Researcher: The target is a lipocalin-like domain-containing protein from Simonsiella muelleri: MVKNFTLLTLFSVLLTACGTPSTSSSNTPKNTRLTESHFLGKWLITEGSTPACQEITTFLPNRTWIISSNKSRTAGIWSFNDKTQKLTMQFTSSNLQANCEGDKLDANDFNQIKGIDAVHAVRVTPQGLFVETLDANGKPNNDSYHLQKLP

The starting binder is a nanobody: QVQLQESGGGLVQAGDSLRLSCAASGRTSRLKTLGWFRQAPGKEREFVAGIVLRIGLTHYADFVKGRFTISRDNVKNTVYLQMNSLKPEDTAVYYCAAARPIVPTWVEEKLDYWGQGTQVTVSS

The two are predicted to dock like this:
């Protein structure tokens, strides 16, 4: 008399315990203030970057910043105001070379944007920085992007 | 590989407002320049408004005179044209256009992607 009472199945239920429900609250410090030194170095612009085609912004101590992608280098000046917490950037020069998707500026196109201050609000995220462009009245214009720090 | 789709057009009365939307799909994360153009019957297509992303630089045609505002929702990959104080002269098909590189938004030939257009009709 062979009674196989094969109960079921202890295997499949363990996956429900993978919940991490309790810490989805924002852990960003309320008083975190950025300083100029926090920006220094290389950052991946995550929107549109892939392993094969990256768009990188670099902040240097001499107030120079550079966007680079493949052979393209477009440079400008930057500053950060510790009191207002605003980042200001403007373009000053470009080598007018193609980026990794073959897109180029020409000199007339670059002259339309050269020397214009772009003012940004910045906040810390778990992966780096969130940058949001401001209009002439200091209001967000919904043009924003993420920066992920690179080694 | 970029598709642009306008919406929000219609028939309105003079003085009314409309908001046009331009939804972008496909490989949209590389778009740096977006704009709105319009074409009235029997007229050449003309620039209305444009935005250069990353720096938030906006341009408006002179006839706009503060009545229209271009903006973006980067979560939805959508560019808007808020049109206030509409006049019968604003009656046209409105087109969304875009380019990957930064280009002057008013130069039609530099914009590689175009939507099909949405009709705006403003009656007196």
């Amino acid at each position: 008399m062979v009674k196989n009472f094969t109960l079921l199945t202890l295997f499949s239920v363990l996956l429900t315990a993978c919940g991490t429900p309790s810490t989805s609250s924002s852990n960003t410090p309320k008083n975190t203030r950025l300083t100029e030194s926090h920006f220094l170095g290389k950052w991946l612009i995550t929107e549109g970057s892939t392993p094969a085609c990256q768009e990188i912004t670099t902040f240097l101590p001499n107030r120079t910043w550079i966007i680079s992608s493949n052979k393209s280098r477009t440079a400008g000046i930057w500053s950060f105001n510790d009191k207002t917490q605003k980042l200001t950037m403007q373009f000053t020069s470009s080598n007018l070379q193609a980026n990794c998707e073959g897109d180029k500026l020409d000199a007339n196109d670059f002259n339309q944007i050269k020397g214009i201050d772009a003012v940004h609000a910045v906040r810390v995220t778990p992966q780096g920085l969130f940058v949001e462009t401001l209009d002439a009245n200091g209001k967000p214009n919904n043009d924003s992007y993420h920066l992920q720090k690179l080694p | 590989q970029v598709q642009l789709q306008e919406s929000g057009g219609g028939l309105v009365q003079a003085g009314d407002s409309l908001r046009l939307s331009c939804a972008a799909s496909g490989r949209t994360s590389r778009l740096k320049t977006l704009g709105w153009f319009r074409q009235a019957p029997g007229k050449e297509r003309e620039f209305v408004a444009g935005i250069v992303l990353r720096i938030g630089l906006t341009h408006y045609a002179d006839f706009v005179k503060g009545r229209f505002t271009i903006s973006r929702d980067n979560v939805k990959n959508t560019v808007y044209l808020q049109m206030n104080s509409l006049k019968p002269e604003d009656t046209a098909v409105y087109y969304c256009a875009a380019a990957r590189p930064i280009v002057p938004t008013w130069v039609e030939e530099k914009l590689d992607y175009w939507g099909q257009g949405t009709q705006v009709t403003v009656s007196s």

Where does it sit?

Modeller: It lies across strands and loops of the target and a helical stretch around Asp109. The site mixes acidic residues, such as Glu101, Asp103, Asp106 and Asp143, with hydrophobic ones, such as Phe91 and Ile113. Numbering is sequential along each chain rather than by an antibody scheme. All structures and binding effects here are computed, and none is measured.

Researcher: What happens on changing the binder's arginine 27 to lysine, in CDR1?

Modeller: Predicted binding stays about the same. Arg27 forms a salt bridge with the target's Glu101, while lysine, though also positive, finds no lasting contact. The starting sequence remains the working design.

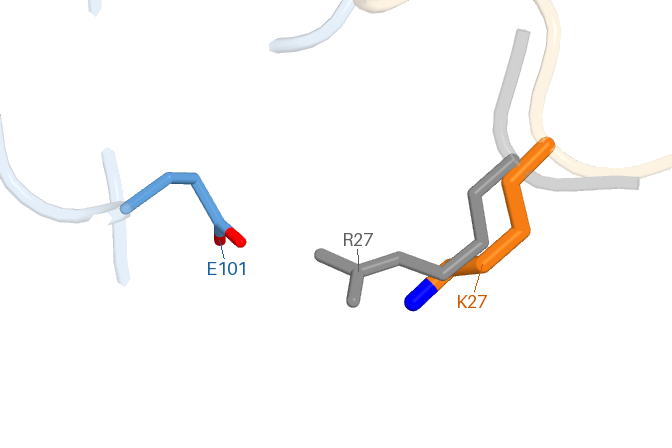
Arginine 27 to lysine near the target's Glu101, with the old side chain gray, the new one orange and target residues blue. Here and below, any dashes link polar atoms that lie close in one sampled model; the discussion ignores those that don't recur across predictions.

Researcher: And arginine 27 to tyrosine?

Modeller: This mutant is predicted to bind about equally well, so arginine stays. Tyrosine rests against Glu101 and hydrogen-bonds to it in place of the salt bridge. Elsewhere, the binder's Leu57 reaches the target's Ile113, and its Arg100 loses a bridge to Glu101.

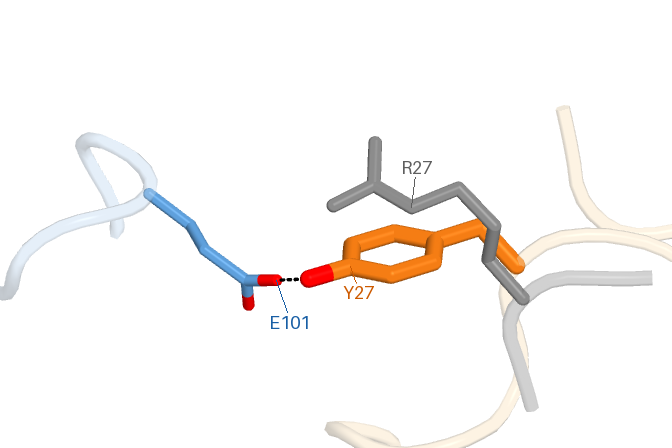
Arginine 27 to tyrosine, with the target's Glu101.

Researcher: In CDR3, what about lysine 110 to glycine?

Modeller: That is predicted to weaken binding greatly, and it is dropped. Lys110 forms salt bridges with the target's Asp106 and Asp109, which glycine cannot do. The mutant has no reliable placement on the target, so the lost charge pairing is only a likely cause.

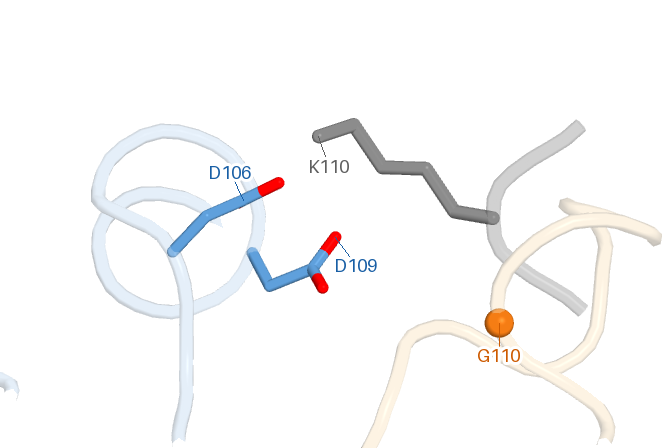
Lysine 110 to glycine, with the target's Asp106 and Asp109.

Researcher: How does isoleucine 102 to serine fare, in the same loop?

Modeller: It is predicted to bind far worse, so isoleucine stays. Ile102 nestles against the target's Leu105 and Ile113, and small, polar serine would presumably cover that greasy patch poorly. Its own contacts are uncertain, because this mutant also lacks a dependable binding position.

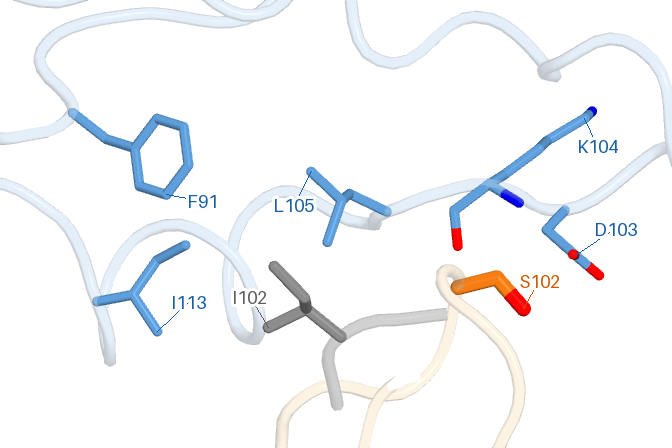
Isoleucine 102 to serine, laid onto the earlier design's pose, with the target's Phe91, Asp103, Lys104, Leu105 and Ile113.

Researcher: And arginine 100 to asparagine, also in CDR3?

Modeller: The mutation is predicted to weaken binding and is not kept. Arg100 pairs with the target's Glu101 and Asp103, whereas the shorter, neutral asparagine only grazes Asp103. The binder shifts, and its Arg30 pairs with Asp103 while letting go of the target's Gly48 and Cys53. Long, positive arginine seems better suited to this acidic loop.

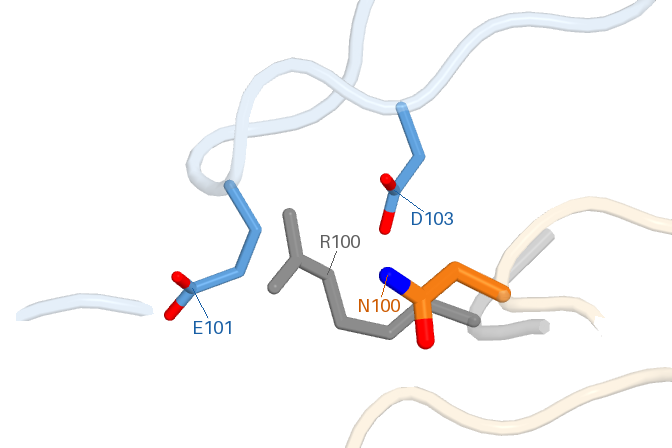
Arginine 100 to asparagine, with the target's Glu101 and Asp103.

Researcher: What does glycine 56 to lysine do in CDR2?

Modeller: The mutant is predicted to bind worse, so glycine remains. The backbone of Gly56 hydrogen-bonds to the target's Asp143. Lysine might crowd that close approach or disfavor the loop's shape, but its complex is too uncertain to tell.

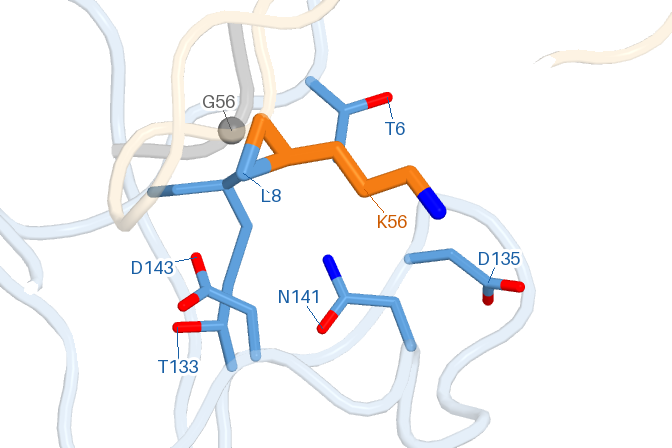
Glycine 56 to lysine, with the target's Thr6, Leu8, Thr133, Asp135, Asn141 and Asp143.

Researcher: What about valine 103 to threonine, in CDR3?

Modeller: It is predicted to strengthen binding greatly and enters the working design. Valine only brushes the target's Asp109; threonine, similar in shape but bearing a hydroxyl, hydrogen-bonds to it. The binder's Thr105 also gains hydrogen bonds to Asp109 and touches the target's Asn108. These gains apparently outweigh some losses: the binder's Trp106 leaves Gln112, its Arg100 releases Glu101, and its Asn74 loses a bond to the backbone of Ser144.

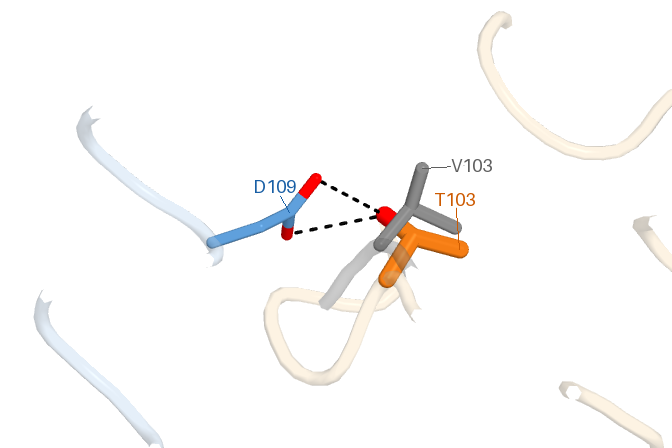
Valine 103 to threonine, with the target's Asp109.

Researcher: With Thr103 in place, how does lysine 110 to tyrosine compare?

Modeller: It is predicted to bind far worse, and lysine stays. The salt bridges to Asp106 and Asp109 give way to glancing contact, and the binder's Thr105 loses Asn108. Since both tiny glycine and bulky tyrosine do badly, positive charge is probably what matters here.

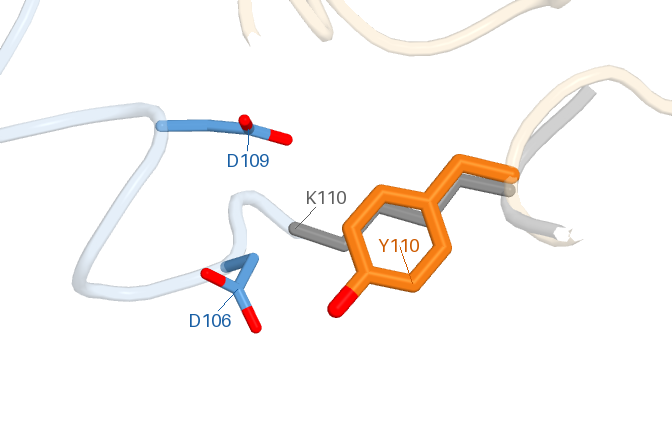
Lysine 110 to tyrosine, with the target's Asp106 and Asp109.

Researcher: And leucine 53 to lysine, in CDR2?

Modeller: Predicted binding hardly changes, so leucine is retained. Either side chain lies against the target's Asp143, and lysine forms no salt bridge with it. The binder's Arg100 regains its bridge to Glu101, with no evident benefit.

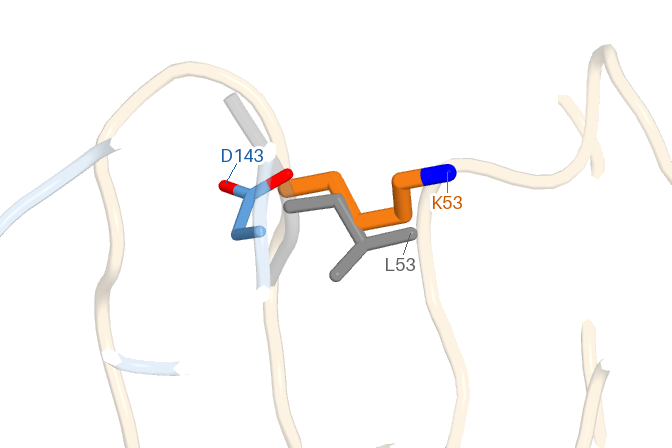
Leucine 53 to lysine, with the target's Asp143.

Researcher: What about its neighbor, valine 52 to lysine?

Modeller: This one is predicted to weaken binding sharply and is set aside. Valine skims the target's Asp143, and lysine skims Ile113, which explains little. The effect may be indirect: the binder's Arg30 loses Glu101 and its Ile102 loses Leu105, although Asn74 recovers its bond to the backbone of Ser144.

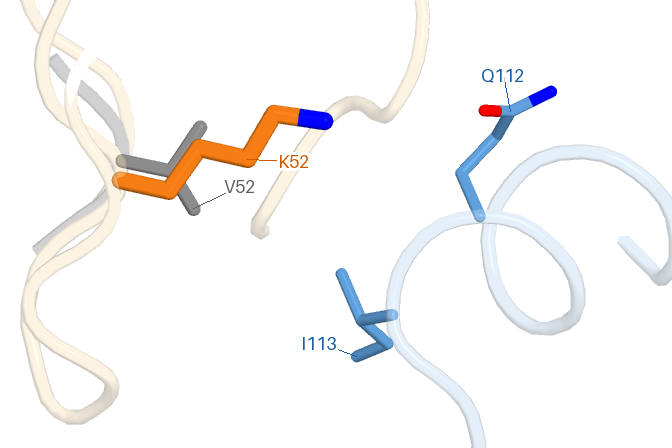
Valine 52 to lysine, with the target's Gln112 and Ile113.

Researcher: Back in CDR1, what comes of arginine 27 to serine?

Modeller: The mutant is predicted to bind much as before, and the working design is unchanged. Serine gives up the bridge to Glu101 and holds no consistent target contact. With lysine and tyrosine also tolerated, that bridge appears dispensable.

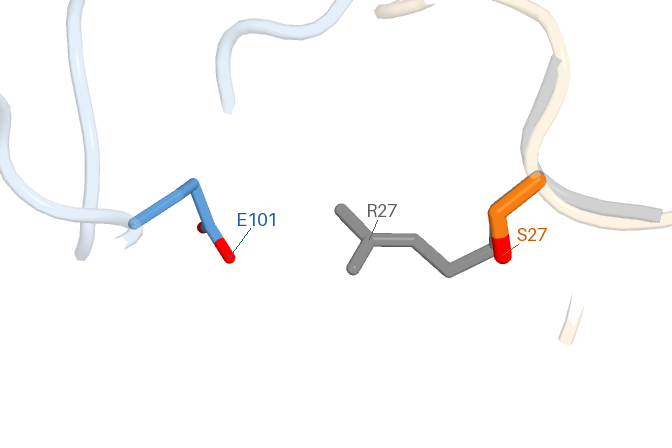
Arginine 27 to serine, with the target's Glu101.

Researcher: How about threonine 105 to tyrosine, in CDR3?

Modeller: It is predicted to bind worse, so threonine stays. Tyrosine still touches the target's Asn108 and Asp109, and adds contact and a hydrogen bond with Gln112. However, threonine's side-chain and backbone bonds to Asp109 disappear, and they seem to be worth more.

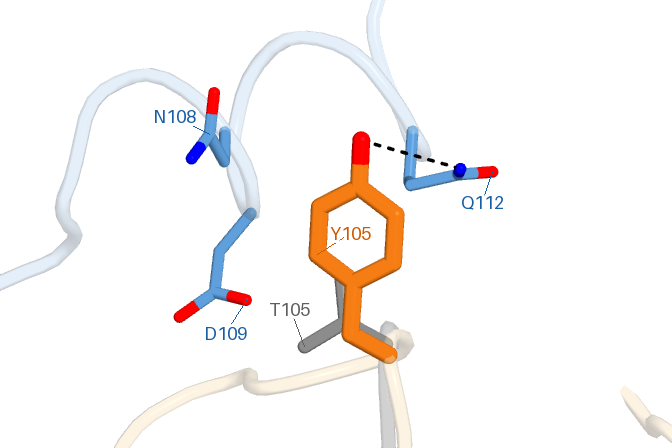
Threonine 105 to tyrosine, with the target's Asn108, Asp109 and Gln112.

Researcher: And proline 101 to valine, earlier in that loop?

Modeller: The mutation is predicted to strengthen binding and joins Thr103 in the working design. Both residues sit against the target's Asp103. The binder's Arg54 gains contact with Ile45 and its Lys110 settles against Asp106, while its Ile102 leaves Leu105. Removing proline's ring may let the loop adjust, but the local contacts don't explain the gain.

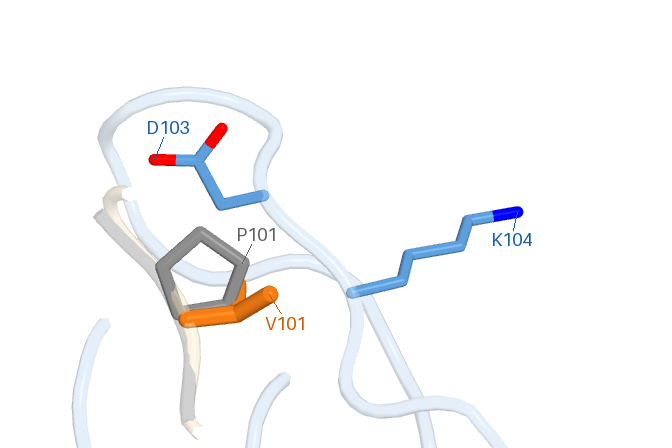
Proline 101 to valine, with the target's Asp103 and Lys104.

Researcher: On that background, what does threonine 105 to glycine do?

Modeller: It is predicted to weaken binding and is not carried forward. Threonine lies against Asn108, Asp109 and Gln112, while glycine makes only faint contact with the latter two. As with tyrosine, the hydrogen bonds to Asp109 vanish, which points to them as the shared cause.

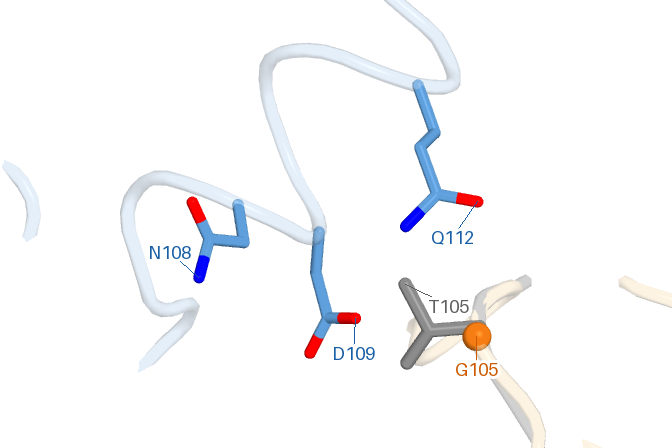
Threonine 105 to glycine, with the target's Asn108, Asp109 and Gln112.

Researcher: And proline 104 to valine, next to it?

Modeller: This mutant is predicted to bind better and becomes the working design. Valine keeps proline's contacts with the target's Asp109, Gln112 and Ile113, and adds a backbone hydrogen bond to Asp109. Proline has no amide hydrogen to donate, so supplying one plausibly explains the gain. The binder's Thr105 loses its snug fit against Asn108 and Asp109 but keeps its hydrogen bonds.

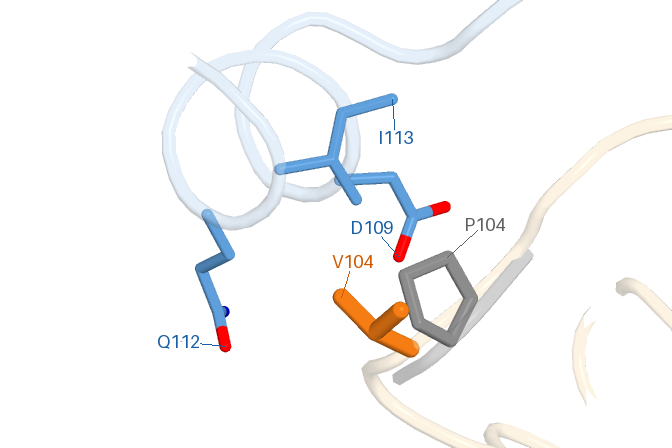
Proline 104 to valine, with the target's Asp109, Gln112 and Ile113.

Researcher: Which design comes out best overall?

Modeller: The one combining proline 101 to valine, valine 103 to threonine and proline 104 to valine. It is predicted to bind far better than the start, with a confidently modelled interface.

Its sequence is: QVQLQESGGGLVQAGDSLRLSCAASGRTSRLKTLGWFRQAPGKEREFVAGIVLRIGLTHYADFVKGRFTISRDNVKNTVYLQMNSLKPEDTAVYYCAAARVITVTWVEEKLDYWGQGTQVTVSS

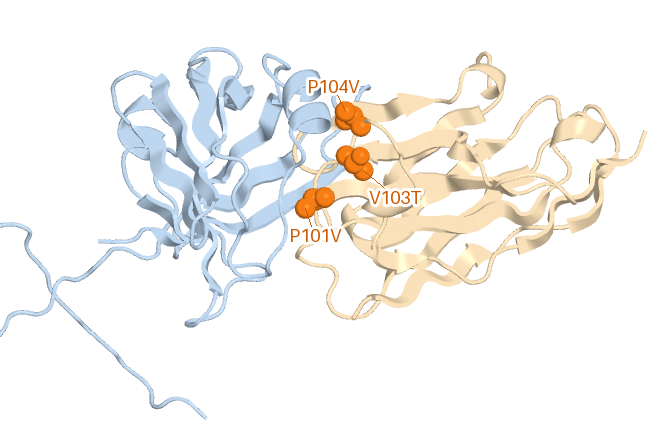
The whole final complex, with the target pale blue, the binder pale orange and side chains that differ from the start as orange spheres.

Researcher: So what does this target want from a binder?

Modeller: The predictions favor a CDR3 that surrounds the target's Asp109 with hydrogen bonds, from small hydroxyl side chains at binder positions 103 and 105 and an available backbone amide at 104. They favor positive side chains at 110, facing Asp106 and Asp109, and at 100, facing Asp103, along with a hydrophobic one at 102, beside Phe91 and Ile113. Valine is preferred to proline at 101 and 104.

The binder's Arg30, Arg54, Ile55 and framework residues Arg72 and Asn74 also contact the target, though their importance is untested. Positions 27 and 53 tolerate the replacements tried. The predictions argue against lysine at 52 or 56, serine at 102, removing the charge at 100 or 110, and giving up the bonds between Thr105 and the target's Asp109.